Interviewer: How does a nanobody grip a surface where acidic side chains lie among hydrophobic ones, beside the exposed backbone of a strand? That is the problem posed by this site on RelE, an addiction module toxin from Sphingomonadaceae.

The target sequence is MIDIQWSAPARLDLEAIDDRFSAIDLALADRIIDRIEQAGNFLCDHPSAGPKILSGAARKWRVRGAPYLLLYRVLPDRVEILRIRHDREDWDA

The starting nanobody is QVQLVESGGGLVQAGASLRLSCAASGSYVNQIRIEMGWYRQAPGKQRELVAAIAGLRNEINYADSVKGRFTISRDRAKNMVYLQMNSLKPEDTAVYYCNFGVLVRDEVYESWGQGTQVTVSS

Structure prediction before any mutation:
Amino acid sequence: MIDIQWSAPARLDLEAIDDRFSAIDLALADRIIDRIEQAGNFLCDHPSAGPKILSGAARKWRVRGAPYLLLYRVLPDRVEILRIRHDREDWDA
Amino acid sequence: QVQLVESGGGLVQAGASLRLSCAASGSYVNQIRIEMGWYRQAPGKQRELVAAIAGLRNEINYADSVKGRFTISRDRAKNMVYLQMNSLKPEDTAVYYCNFGVLVRDEVYESWGQGTQVTVSS
């Protein structure tokens, strides 16, 4: 079993997400955060599940039930979550 | 797996201030829903919560005996927790223990520091 690490930038991303949804509905924020955490735990069991992104060893994984992607990498002893991005990257294009 | 190193204890007179620090390192310090805090134990008494800070929203809990005098804070980037102790009283004399807790995949992981002595004289 490998561990999970949430990088400092990923923890800041998560705080911003929590702030956003807490301003709307605290229970909704709790559910969103739970789904993000569950996705990270899933990747610990299935570290290669997410496809590699073009520019390196990092991978992406869509959070089920929330509009977010995890950017992560696989290390010998852990999965490291690098960023938590809104899955609507095409919304700006 | 988590190692905790306390510092900042000592001998002071009543009314003085002290600031305790605790550095966490090792596995699980980078989890998103961690709790860190301070417990204390005086001779012949049970260990009691002093202050804890938890979760993404920095939810803080103080013992009634320290409210208004002690302030807990943390630096998530450095994995540090601090206890500012003002207006110290002789009854605050105890060994103060740093505590770390996290729930990962429905399992609780907890660790304790070695403790730092705080002595408050009249």
């Amino acid at each position: 079993m490998i561990d999970i690490q949430w990088s400092a930038p990923a923890r800041l991303d998560l705080e911003a997400i929590d702030d956003r949804f807490s301003a709307i509905d605290l229970a909704l924020a709790d559910r969103i955060i739970d789904r993000i955490e569950q996705a990270g735990n899933f990747l610990c069991d299935h570290p290669s599940a997410g496809p590699k992104i073009l520019s390196g060893a990092a991978r992406k994984w869509r959070v089920r039930g929330a509009p977010y992607l995890l950017l992560y990498r696989v290390l010998p002893d852990r999965v490291e979550i690098l960023r938590i991005r809104h899955d609507r990257e095409d919304w700006d294009a | 797996q988590v190692q905790l190193v306390e510092s900042g204890g000592g001998l002071v007179q009543a009314g003085a201030s002290l600031r305790l620090s605790c550095a966490a390192s090792g596995s699980y310090v980078n989890q998103i829903r961690i709790e860190m805090g301070w417990y204390r134990q005086a001779p012949g008494k049970q260990r009691e919560l002093v202050a804890a800070i938890a979760g993404l929203r920095n939810e803080i809990n103080y013992a009634d005996s320290v409210k208004g005098r002690f302030t807990i804070s943390r630096d998530r980037a450095k994995n540090m927790v601090y206890l500012q102790m003002n207006s110290l009283k002789p009854e605050d004399t105890a060994v103060y223990y740093c505590n770390f807790g996290v729930l990962v995949r429905d399992e609780v992981y907890e660790s304790w520091g070695q403790g730092t002595q705080v002595t408050v004289s009249s």

Designer: Every structure and effect here is computed, with no measurement behind it. Numbering runs sequentially along each chain, without an antibody scheme. Each candidate carries replacements in the nanobody and is compared with the parent sequence, the best design so far.

Interviewer: What does R105→N do in CDR3?

Designer: It is predicted to weaken binding. The arginine lies against target M1, N41 and C44, hydrogen-bonds to the N41 backbone and forms a salt bridge with D45. Asparagine is short and neutral, and no reliable pose emerges.

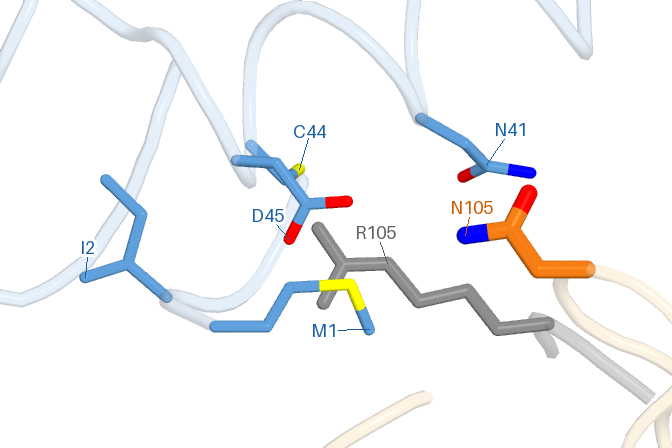
R105→N near target N41, C44 and D45, with the old side chain gray, the new one orange and target residues blue. Each close-up shows one of several predicted models, with close polar atoms joined by dashes; a bond that most other predictions lack is treated as absent in the text.

Interviewer: And the longer amide, R105→Q?

Designer: This is also expected to hurt, and the placement is again uncertain. Glutamine restores some reach but offers target D45 no positive charge.

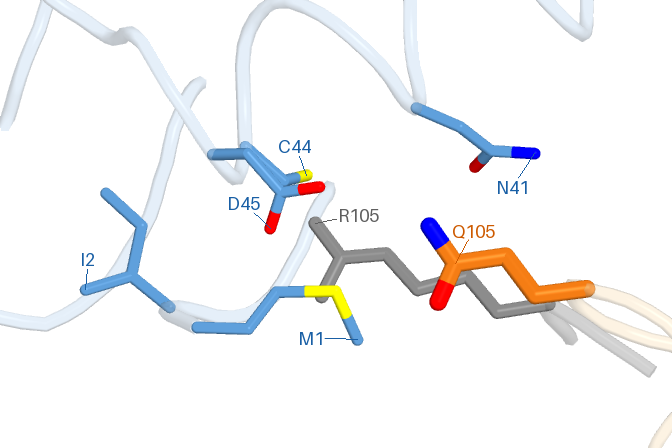
R105→Q near target M1, N41, C44 and D45.

Interviewer: What about L56→M with R57→I in CDR2?

Designer: The candidate is a poorer predicted binder. In the parent, L56 rests on target L14, D18 and I33, while R57 pairs with D18 and D30 and hydrogen-bonds to S22. Isoleucine cannot make those polar contacts, but with no dependable pose and simultaneous replacements, the cause stays open.

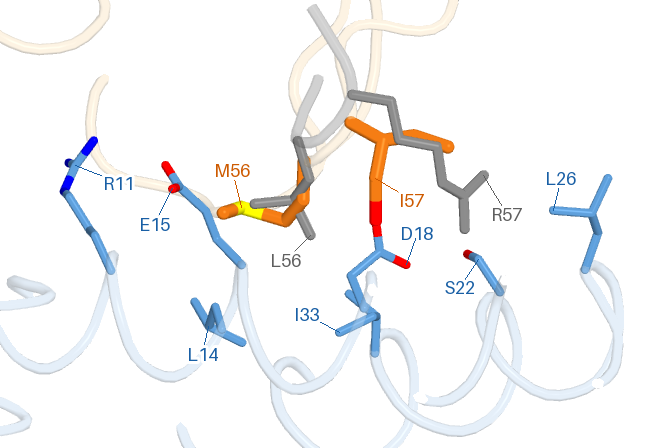
L56→M and R57→I near target L14, D18, S22 and I33.

Interviewer: How does S27→P in CDR1 fare with L56→S?

Designer: The pair is predicted to diminish binding, and the complex is unresolved. S27 only grazes target D3, though proline could constrain the loop. Serine at 56 gives up the hydrophobic bulk that covers target L14 and I33. Either might matter.

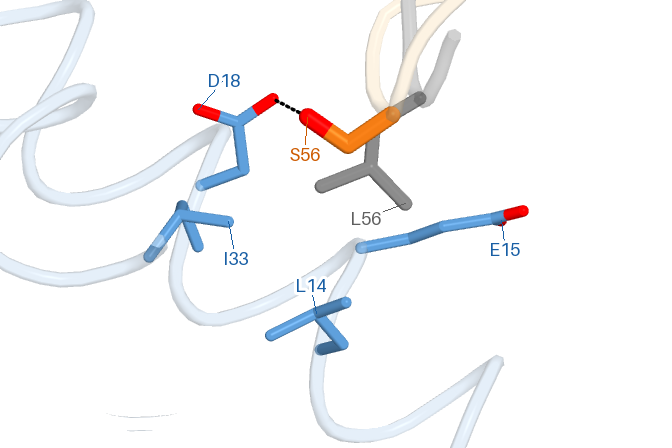
L56→S near target L14, D18 and I33.

Interviewer: And Q31→I in CDR1?

Designer: It is inferior by the score, with no trustworthy pose. Glutamine lies against target I4 and hydrogen-bonds to its backbone. Isoleucine's side chain cannot form such a bond, which may explain the loss.

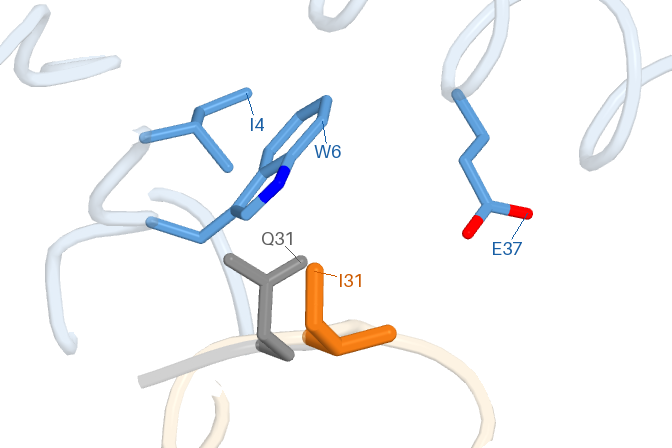
Q31→I near target I4, W6 and E37.

Interviewer: What follows from N30→R with R57→Y?

Designer: They are predicted to weaken binding. N30 sits against target Q5, bonds backbone to backbone with W6 and hydrogen-bonds to R11. An arginine there might repel R11, while tyrosine at 57 removes the charge facing target D18 and D30. No clear pose is available to check either idea.

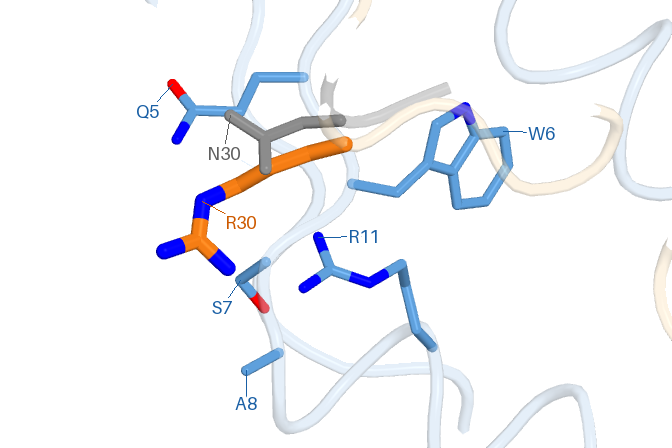
N30→R overlaid on the parent pose, near target Q5, W6 and R11.

Interviewer: What about an aromatic ring, R105→Y?

Designer: That is expected to hurt, and the nanobody finds no settled position. Tyrosine has bulk and a hydrogen-bond donor, but cannot replace the salt bridge to target D45.

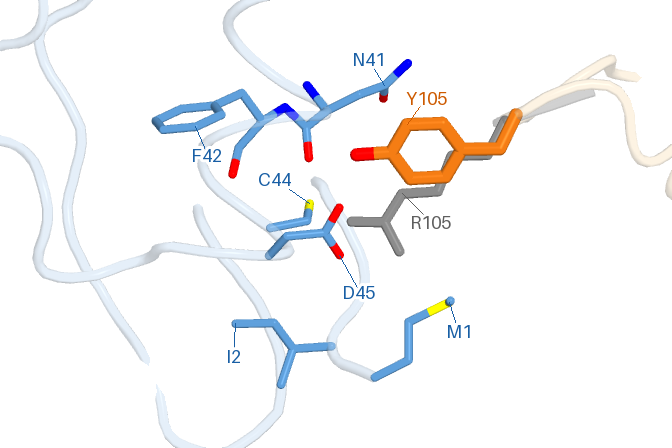
R105→Y overlaid on the parent pose, near target N41, C44 and D45.

Interviewer: And R57→L together with R105→L?

Designer: This makes a poorer predicted binder, without a credible pose. Target D18, D30 and D45 all lose their charged partners, a plausible cause, though the replacements cannot be weighed separately.

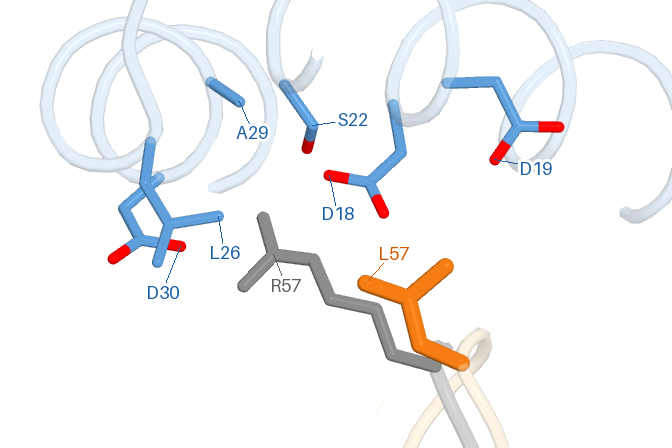
R57→L overlaid on the parent pose, near target D18, S22 and D30.

Interviewer: How about S27→H with Y28→H in CDR1?

Designer: Predicted binding is essentially unchanged, so the parent stays. The old residues only brush target D3, whereas H27 packs against it and H28 makes a backbone hydrogen bond with it. Meanwhile, the nanobody's framework residue R76 loses its salt bridge to target E15, perhaps offsetting any gain.

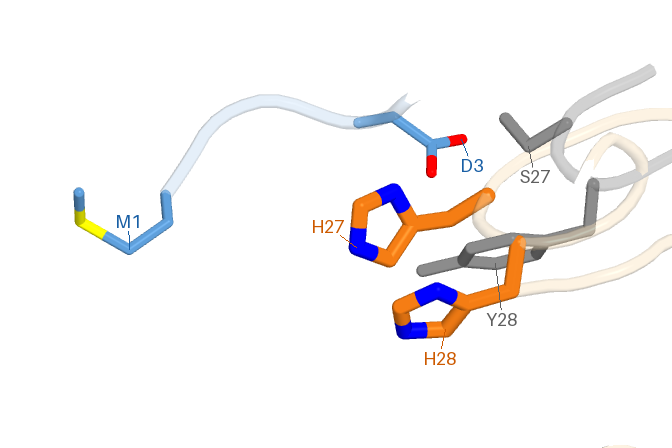
S27→H and Y28→H near target M1 and D3.

Interviewer: What does R105→I give?

Designer: It is predicted to diminish binding, leaving the pose in doubt. Neutral side chains, polar or hydrophobic, have each fallen short here, suggesting that arginine's reach and its charge toward target D45 are what count.

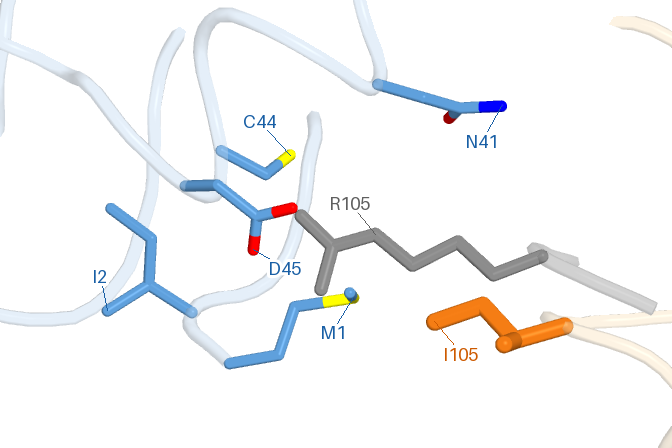
R105→I near target M1, N41, C44 and D45.

Interviewer: And N30→D with L56→Q?

Designer: The candidate is inferior by the score and has no convincing pose. Aspartate might seem to suit target R11, but it lacks asparagine's side-chain donor, and glutamine puts a polar group beside target L14 and I33. Their effects are confounded.

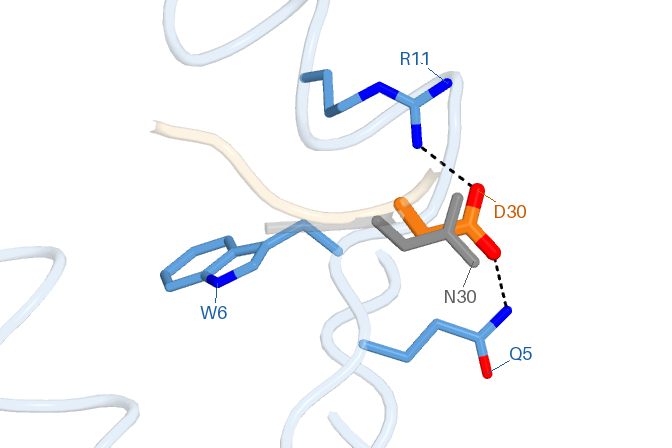
N30→D near target Q5, W6 and R11.

Interviewer: What happens with Y28→L?

Designer: It is predicted to boost binding greatly, and becomes the parent sequence. Where tyrosine hardly reaches target D3, leucine packs against I2. Nanobody R105 also gains contact with target I4, while R76 loses a backbone hydrogen bond with R11. The likely benefit is the hydrophobic match of leucine with isoleucine, which shields both from water.

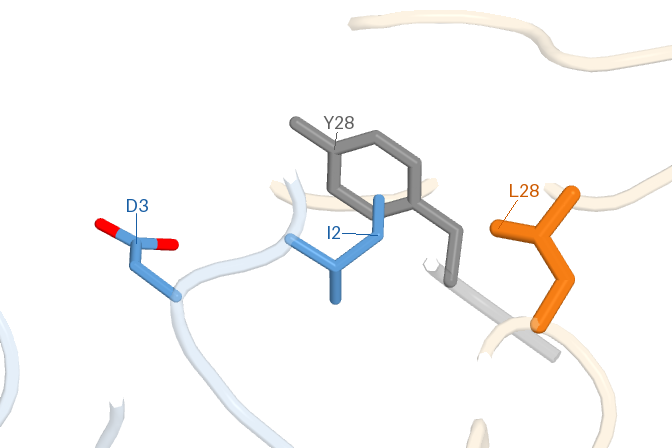
Y28→L near target I2 and D3.

Interviewer: What about N30→V with Q31→L?

Designer: They are expected to hurt badly, and no firm pose remains. Neither side chain can hydrogen-bond, so the polar links to target R11 and the I4 backbone are probably forfeited. Branched valine might also disturb the backbone pairing with W6.

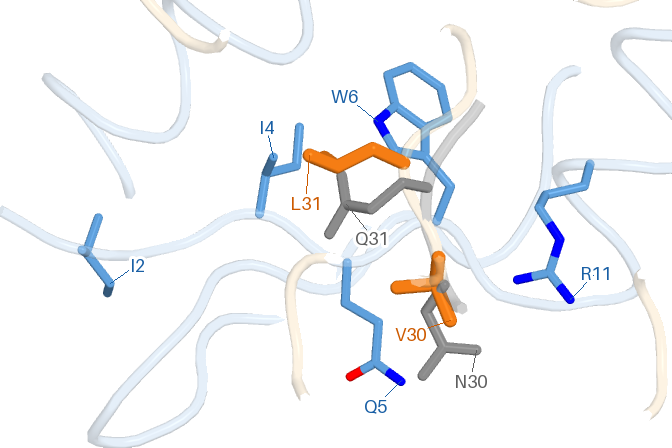
N30→V and Q31→L near target I4, Q5, W6 and R11.

Interviewer: And S27→L with L56→V?

Designer: This is a better predicted binder, and both replacements carry forward. Position 27 skims target Q5 before and after. Valine keeps contact with target L14 and D18 but no longer reaches I33, and nanobody R57 now packs against target S22. These shifts do not clearly explain the gain or show which replacement supplies it.

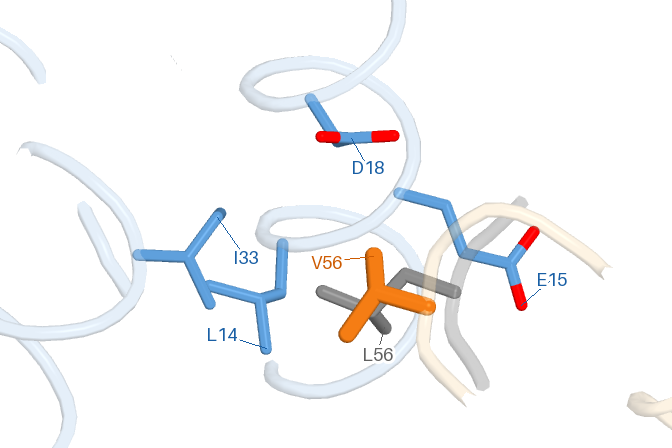
L56→V near target L14, D18 and I33.

Interviewer: How do L27→A and L28→I compare?

Designer: Together they are predicted to weaken binding. Alanine still just grazes target Q5, and isoleucine still packs on I2. Loop shape could be involved, but the contacts offer no explanation.

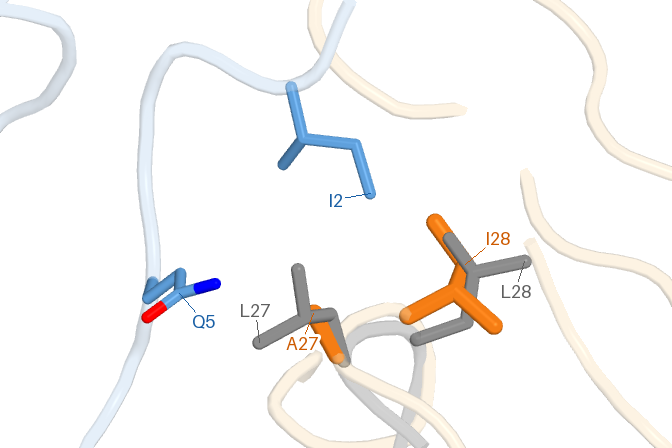
L27→A and L28→I near target I2 and Q5.

Interviewer: What of N30→L with Y109→L in CDR3?

Designer: The pair is far inferior by the score, with no reliable placement. Leucine at 30 lacks the amide that suits target R11, and leucine at 109 removes a ring resting on target I2. Either loss could contribute.

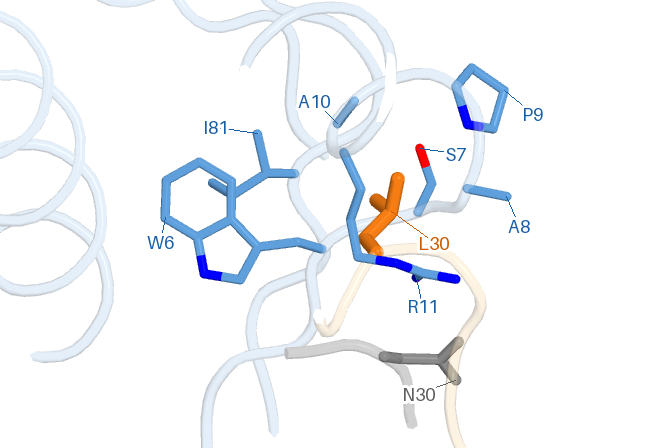
N30→L overlaid on the parent pose, near target W6 and R11.

Interviewer: And A54→K in CDR2?

Designer: Predicted binding barely moves, and the parent is kept. Neither residue holds a lasting contact with the target, so the added charge apparently finds no partner.

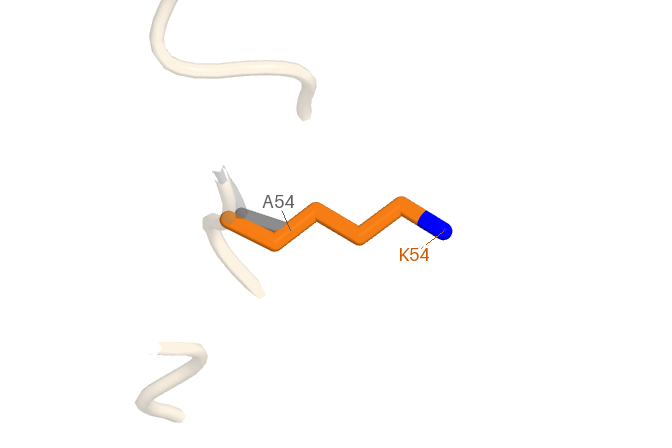
A54→K, with no target residue close enough to be drawn.

Interviewer: What about V56→L with V104→A in CDR3?

Designer: This is predicted to strengthen binding and becomes the parent sequence. The restored leucine reaches target I33 again. V104 scarcely meets target I4, whereas alanine packs against I2, as nanobody Q31 now does too. R57 loses its packing on target S22, and R105 its packing on D3. A smaller residue at 104 may let the loops close around I2, but neither replacement is isolated.

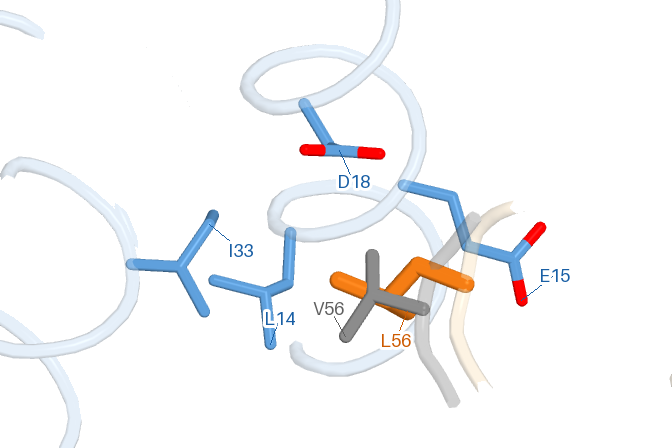
V56→L near target L14, D18 and I33.

Interviewer: And R33→L in CDR1 with R57→H?

Designer: They are predicted to diminish binding sharply, leaving no dependable pose. R33 forms salt bridges with target D34 and E37, while R57 pairs with D18 and D30 and lies along L26. Leucine is uncharged and histidine is shorter and mostly neutral, so those acids probably go unpaired.

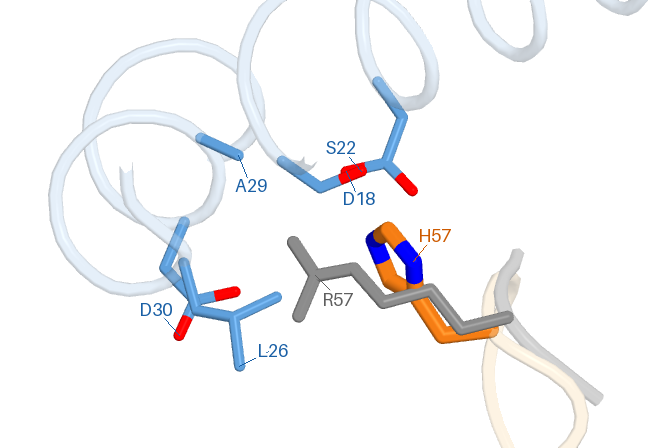
R57→H overlaid on the parent pose, near target D18, L26 and D30.

Interviewer: Which design is best overall?

Designer: The one carrying S27→L, Y28→L and V104→A, with leucine back at 56. It is a far better predicted binder than the start, and its interface is modelled with confidence.

Its sequence is QVQLVESGGGLVQAGASLRLSCAASGLLVNQIRIEMGWYRQAPGKQRELVAAIAGLRNEINYADSVKGRFTISRDRAKNMVYLQMNSLKPEDTAVYYCNFGVLARDEVYESWGQGTQVTVSS

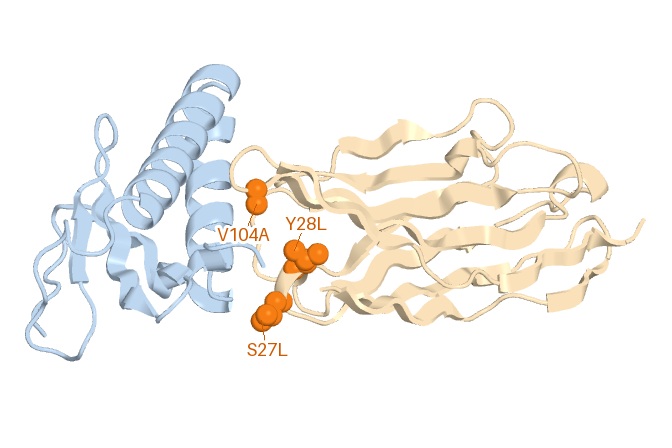
The whole final complex, with the target pale blue, the nanobody pale orange and side chains that differ from the start as orange spheres.

Interviewer: So what does this target want from a binder?

Designer: The predictions favor long, positive side chains facing its acids: R33 for target D34 and E37, R57 for D18 and D30, and R105 for D45 and D3. Only R105 is varied alone, so its case is firmest. Framework R76 also pairs with target E15.

They favor hydrophobic cover for target I2, from nanobody L28 above all, joined by A104 and Y109. Nanobody I32, which is never varied, covers target W6 and L14, and L56 covers L14 and I33, though valine is tolerated there. Along the target strand, they favor the amides N30 and Q31, which hydrogen-bond to W6, R11 and the I4 backbone.

They argue against neutralizing the arginines or making those amides hydrophobic and, less certainly, against polar residues at 56. Extra charge at 54, with no partner nearby, brings no predicted gain.